The target, the Ig-like domain-containing cytochrome c-type biogenesis protein H from Burkholderiales (possibly one domain of it): MARELQGALVEARERAGQPTQPAATEPSTGTAANGAGSSIQGRVTLADKVKALASPEDTVFVFARPMQGSKAPLAVLRKQVKDLPFDFMLDDSLAMSPAMSLSTAHEVQVGARISKSGNPMPQPGDLQGLTATVTVGAKDVRVEIGETVR

The starting design, a 68-residue minibinder: QDEKFDKLLLEVFEQFKDDPELFEQFYQELKEILRSDKKTDKKSRKRILEKLDQWYIIFQLYRYEQQQ

The predicted pose of the binder on its target:
Amino acid sequence: MARELQGALVEARERAGQPTQPAATEPSTGTAANGAGSSIQGRVTLADKVKALASPEDTVFVFARPMQGSKAPLAVLRKQVKDLPFDFMLDDSLAMSPAMSLSTAHEVQVGARISKSGNPMPQPGDLQGLTATVTVGAKDVRVEIGETVR
Amino acid sequence: QDEKFDKLLLEVFEQFKDDPELFEQFYQELKEILRSDKKTDKKSRKRILEKLDQWYIIFQLYRYEQQQ
Repeated sequence: MARELQGALVEARERAGQPTQPAATEPSTGTAANGAGSSIQGRVTLADKVKALASPEDTVFVFARPMQGSKAPLAVLRKQVKDLPFDFMLDDSLAMSPAMSLSTAHEVQVGARISKSGNPMPQPGDLQGLTATVTVGAKDVRVEIGETVR
Repeated sequence: QDEKFDKLLLEVFEQFKDDPELFEQFYQELKEILRSDKKTDKKSRKRILEKLDQWYIIFQLYRYEQQQ
């Protein structure tokens, strides 16, 4: 843990503290090079039947994961229950890396989950809503949080 | 610029995805180092911390899928 992690931590810190002089700068001119095909837009709502189970400060995770292949989410954002209902956009800025991003997928499942603990890991008692298959690029995706995670 | 950092995070993810305790320690240590790093300007530090949070959330959701 220590040495390999130290090396990775030092390099990460070096990039953060060194504002691009030695590294090639990529201007963000790739404005939606595959724009419509690289994002998902929608709205998250909270079903009346579960409203009493949610507290305003509880975290809401909104995520997309591929229908095929790796099950790692391609994008995730964080809100709070007090923000509900809210509009969202998932895009590659919310990805861990370009290799694990919405640009690499065609069909995903979109989900929203209220976490009682703040833990990204789903826990029994959390509340969620999951969509059926969504094509990357979709707009007006609706995610209703209405079920309890068992 | 951010591409190299993204590659580092992906490499760490692949190295530790099956060892959640080690991954958690790595995340907490990196986050603390970045929070205390006065050499990095405030905006750059915030951006990197946000990317770390994205990475952490994705990793936890990945673990959940593997347990299913």

The site combined a helical stretch near the target's N-terminus with a surface of strands and loops. Binder helices 1 and 2 met the helical stretch, with L8 against target E11 and A12, and F26 against target L5, A8 and L9. Binder helix 3 laid I57, I58 and L61 across target F61, F63, P73 and V76, while its E65 formed a salt bridge with target R65. Binder F13, W55 and I58 gathered around M96 in a target loop. All structures and effects on binding described here were inferred by computation, and none was observed in an experiment.

The first variant, K4W+Q54W, gave a predicted loss against the starting design. Binder K4 had rested on target R15, while Q54 had touched target L94 and hydrogen-bonded to the backbone of target V76. The variant could not be placed reliably on the target. Two bulky indole rings may have been hard to accommodate, but neither swap could be blamed separately.

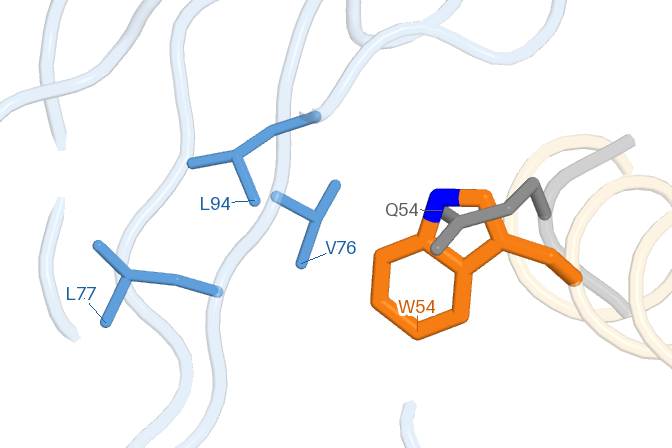
Q54W beside target V76, L77 and L94, with the old side chain in gray, the new one in orange and target residues in blue. The close-ups each come from a single predicted structure, whose polar contacts are dashed; the text follows the consensus of the predictions, so the two can differ.

Q54V produced a predicted gain and became the working design. Valine gave up the hydrogen bond but stayed against target V76 and met target A95 in place of L94, suggesting that a compact nonpolar side chain suited this hydrophobic spot. Elsewhere, binder D53 gained a salt bridge with target R78, and binder E3 no longer lay near the like charge of target E26. Both changes may have contributed.

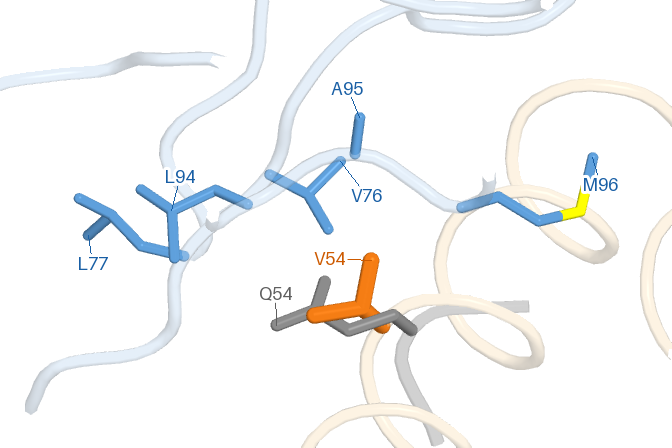
Q54V among target V76, L77, L94, A95 and M96.

For L8E+Q25M, the predicted effect was strongly negative. Binder L8 had lain against target E11, A12 and R15, and Q25 against target L5. No dependable arrangement emerged for the variant. Replacing leucine with an acid beside target E11 could have cost both hydrophobic contact and charge compatibility, although the share due to Q25M was unknown.

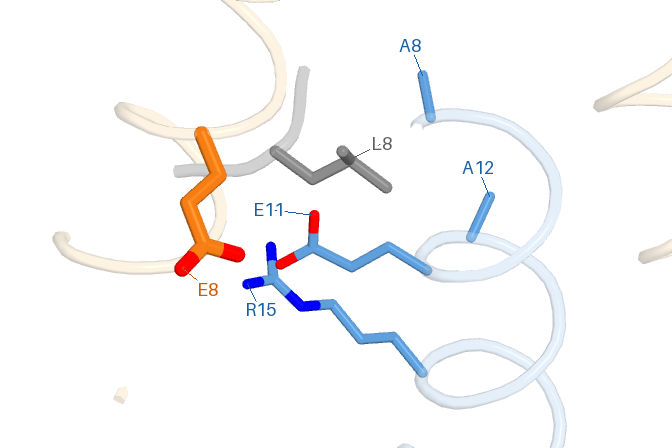
L8E near target A8, E11, A12 and R15, with the variant laid onto the earlier design's pose.

D53E was expected to hurt. On binder helix 3, aspartate had formed the salt bridge with target R78, whereas glutamate only grazed that residue. The charge was the same, so the extra methylene group probably put the carboxylate in a poorer position for pairing.

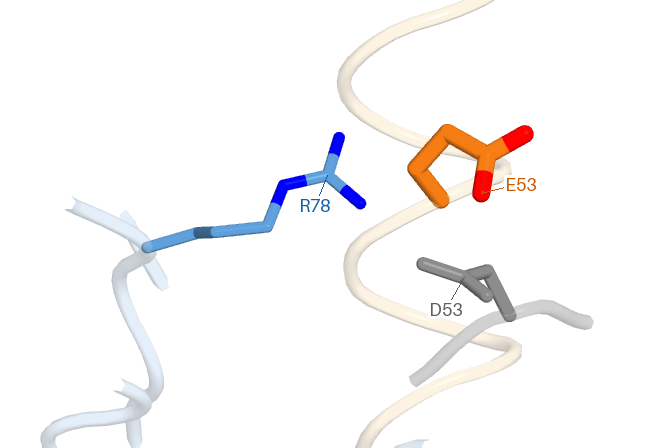
D53E beside target R78.

A large predicted loss followed L8K+V54L. Binder L8 had covered part of the target helix, and V54 had fitted against target V76 and A95, but the new side chains could not be located with confidence. Either charge at position 8 had now accompanied a large loss, which hinted at a need for nonpolar character there. Crowding by the larger leucine at position 54 was also possible.

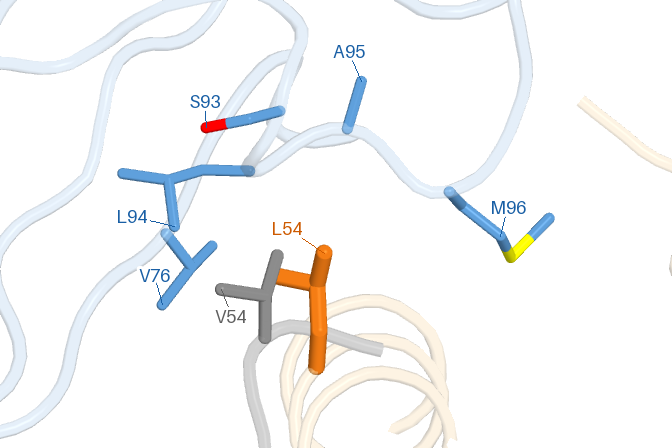
V54L with target V76, S93, L94, A95 and M96.

E29I made essentially no predicted difference and was not kept. The glutamate on binder helix 2 had leaned on target L9, while isoleucine found no lasting partner on the target. That contact therefore seemed to contribute little.

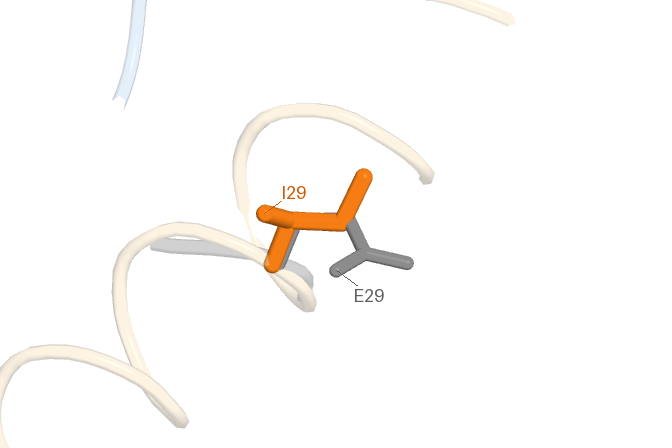
E29I, with the old binder laid onto the new pose and no target residue near enough to be drawn.

The predicted effect of Q1W+Q15R was negative. Binder Q1 had made no stable contact, and tryptophan reached target R15 and A16. At binder position 15, arginine still touched target E4 but lacked the hydrogen bond that glutamine had made. Binder K39 also gained contact with target G17, while F13 left target A72. The added contacts apparently did not repay those lost, though the two swaps were not separated.

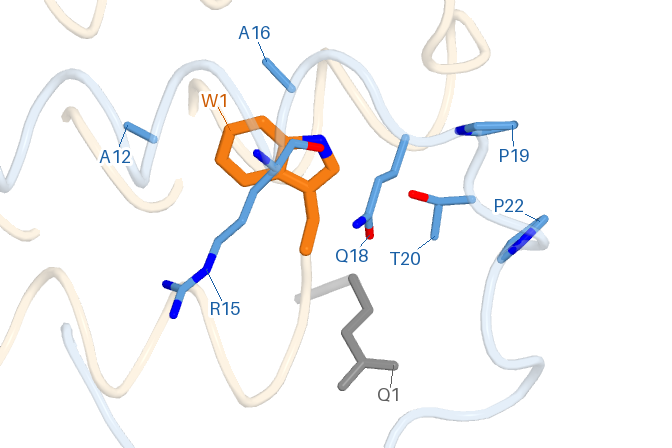
Q1W near target A12, R15, A16, Q18 and T20.

R63Y brought a predicted loss. Tyrosine lay against target M121 as arginine had, but the binder shifted on the target. Binder F13 lost target A72 and M100, and binder E65 lost its close packing with target R65. The cost seemed to arise from these wider changes, since the swapped position kept its partner.

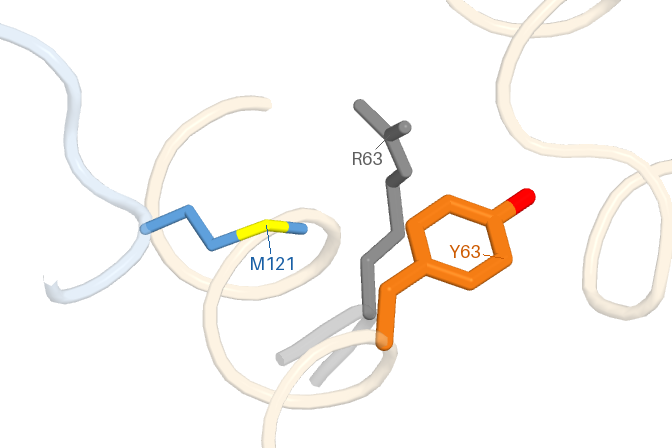
R63Y beside target M121.

D6N was also expected to hurt. Binder D6 had skimmed target M96, S97 and P98, and the neutral asparagine brushed only M96. The binder again moved, bringing V54 to target L94 but taking L10 and F13 off target M100, and F13 off target A72. As with R63Y, loosened hydrophobic contacts along helix 1 offered a plausible explanation.

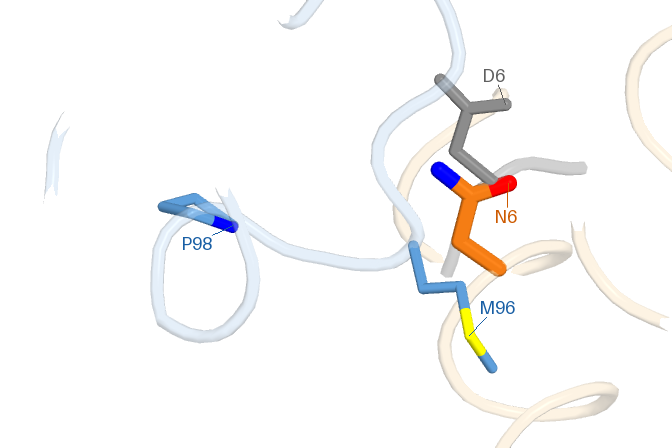
D6N near target M96 and P98.

With W55M the predicted effect was positive, and the swap joined Q54V in the working design. Methionine kept the contact that tryptophan had made with target M96, and the neighboring binder V54 now reached M96 too. A slimmer, more flexible side chain may have let helix 3 settle more closely around the target methionine while keeping the surface nonpolar.

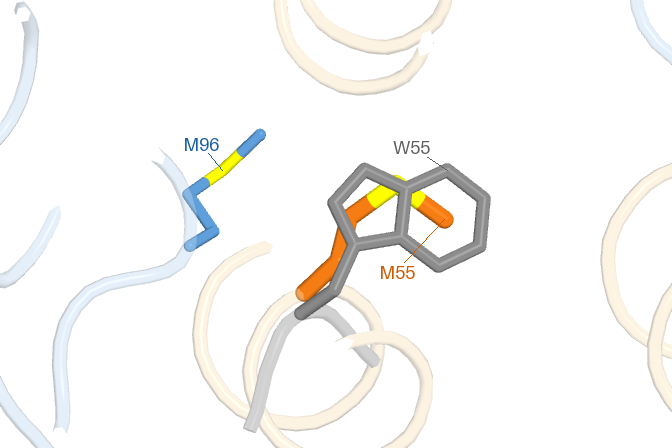
W55M beside target M96.

I48R+D53E yielded a predicted gain, and both swaps were carried forward. Binder I48 had lacked a regular target partner, whereas arginine hydrogen-bonded to the backbone of target R15. Binder R47 also gained a hydrogen bond, to the backbone of target S93. Arginine's length and hydrogen-bond donors suit it to reaching such carbonyl oxygens. Position 53, meanwhile, lost its salt bridge with target R78. Because D53E alone had been unfavorable, I48R was the likelier source of the gain, but it was never tried alone, and the working design had changed in between.

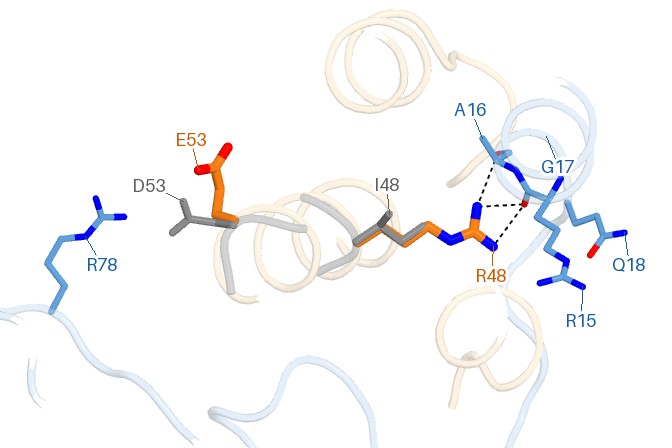
I48R+D53E with target R15, A16, G17, Q18 and R78.

L8F+E29K led to a predicted loss. Phenylalanine retained leucine's contacts with target E11, A12 and R15, and lysine retained glutamate's with target L9. The bond from binder R47 to target S93 disappeared, although binder D6 gained target S97 and binder K51 engaged target M96 and the backbone of A95. These contacts did not clearly account for the result.

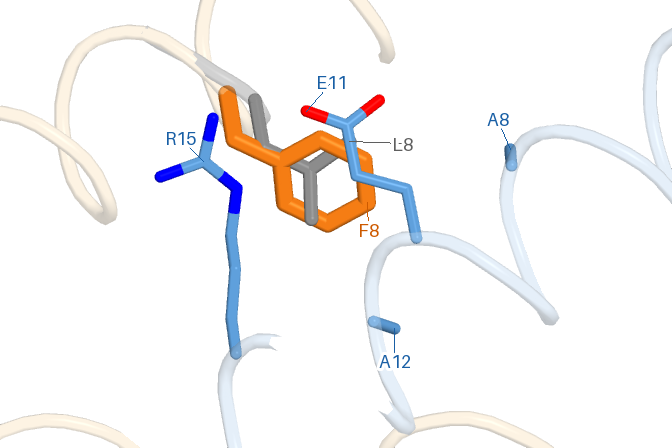
L8F against target A8, E11, A12 and R15.

The predicted effect of L61M+Y62W was roughly neutral, so the working design stood. At binder position 61, methionine kept target F63 and P73 and exchanged P122 for F61. At position 62, tryptophan kept target A72 but lost K71. This end of helix 3 appeared to tolerate other hydrophobic shapes, unless opposing effects had cancelled.

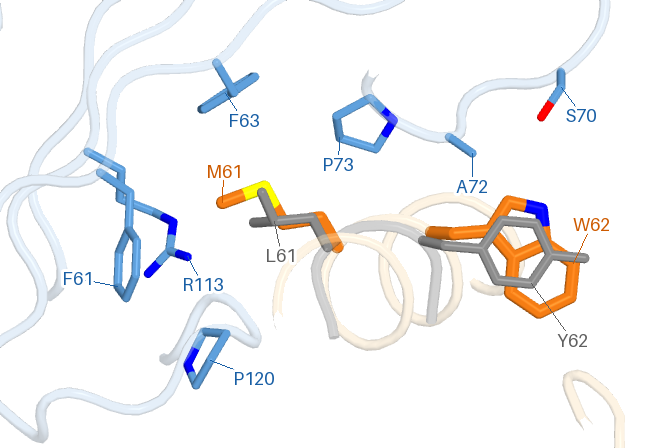
L61M+Y62W among target F61, F63, A72, P73, R113 and P120.

F5W+K51E was expected to hurt. Binder F5 had made glancing contact with target R15, which tryptophan did not maintain, and position 51 remained at the fringe of target M96 despite its reversed charge. The hydrogen bond between binder R47 and target S93 was lost. Such modest changes did not reveal which swap mattered.

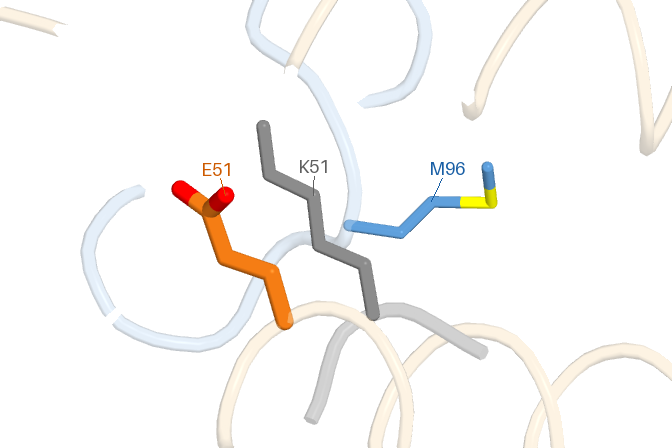
K51E near target M96.

L22N+K51D likewise gave a predicted loss. Binder L22 had rested against target M1, while the polar asparagine merely brushed target L5. Aspartate at position 51 lost lysine's faint contact with target M96, and binder R47 again lost its bond. Both variants with an acid at position 51 had fared poorly, but each carried another swap, and here the missing leucine could equally have been responsible.

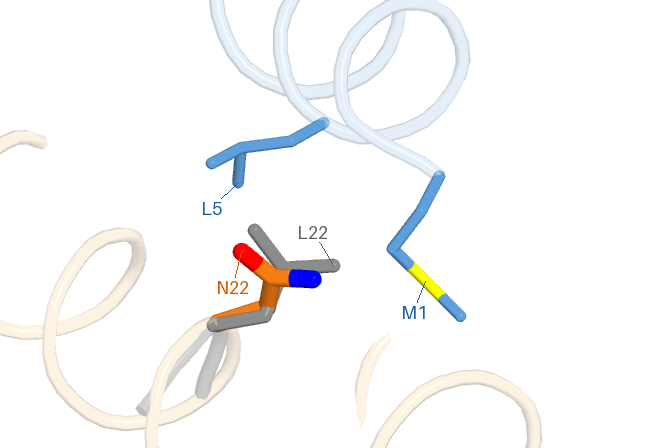
L22N near target M1 and L5.

L8F alone left predicted binding about unchanged and was not adopted. The ring met target E11, A12 and R15 as leucine had, consistent with a position that accepted large nonpolar residues. Binder V54 regained target V76, and binder R47 lost its bond to target S93, so losing that bond was not necessarily costly. The comparison also implicated E29K in the earlier loss with L8F. Since isoleucine had been tolerated at position 29, the trouble may have been lysine's positive charge, close to a target helix bearing R13.

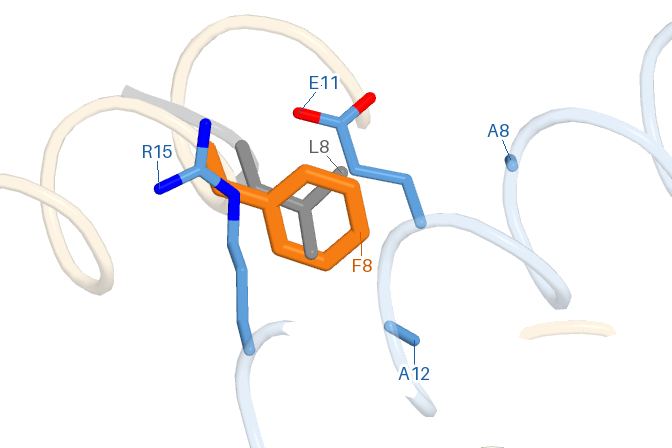
The single swap L8F with target A8, E11, A12 and R15.

F5E was expected to hurt a great deal. Phenylalanine had only grazed target R15, and glutamate only grazed target T20. Binder I58 lost target A72 and R47 lost target S93, while binder K51 gained target M96. These changes scarcely explained so large an effect. F5 may have supported the binder's own helical packing, a role that a charged side chain would fill poorly.

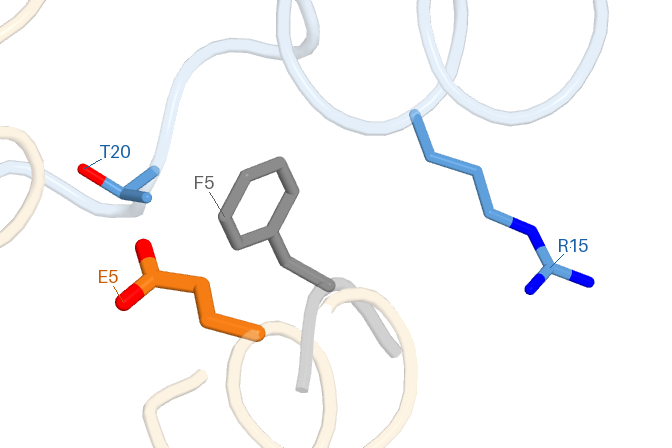
F5E near target R15 and T20.

Y62F had no appreciable predicted effect, and tyrosine was retained. Without the hydroxyl group, the binder's ring still lay on target A72 but no longer met K71. Neither the hydroxyl nor that particular contact appeared to be important.

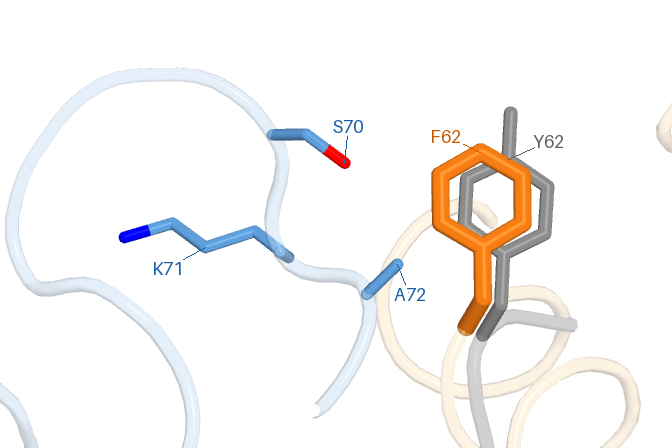
Y62F beside target S70, K71 and A72.

The best design overall carried I48R+D53E+Q54V+W55M: QDEKFDKLLLEVFEQFKDDPELFEQFYQELKEILRSDKKTDKKSRKRRLEKLEVMYIIFQLYRYEQQQ

It showed a large predicted gain over the starting design, and its interface was modelled with confidence.

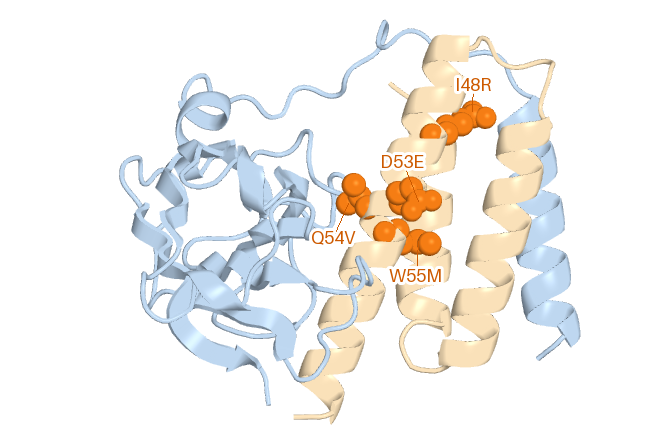
The whole final complex, with the target in pale blue, the binder in pale orange and the side chains of I48R, D53E, Q54V and W55M as orange spheres.

Taken together, the predictions favored a hydrophobic face on binder helix 3, with compact valine at position 54 and flexible methionine at 55 against target M96. Binder I57, I58 and L61 covered the patch around target F61, F63, P73 and V76, and position 62 accepted other aromatic rings beside target A72. Across the rest of the site, the favored design kept a large nonpolar residue at position 8, F26 against the target helix, and L10 and F13 against target M100. The roles of L10, F13, F26, I57 and I58 rested on contacts alone, since none was swapped.

Around this core, the predictions favored a design with binder R48 reaching the backbone of target R15 and binder E65 paired with target R65, and they favored leaving binder F5, D6 and R63 in place. The clearest thing to avoid was glutamate at position 5. With less certainty, because the evidence came from paired swaps, they also argued against a charge at position 8, a polar residue at 22, lysine at 29, an acid at 51 and a bulky side chain at 54.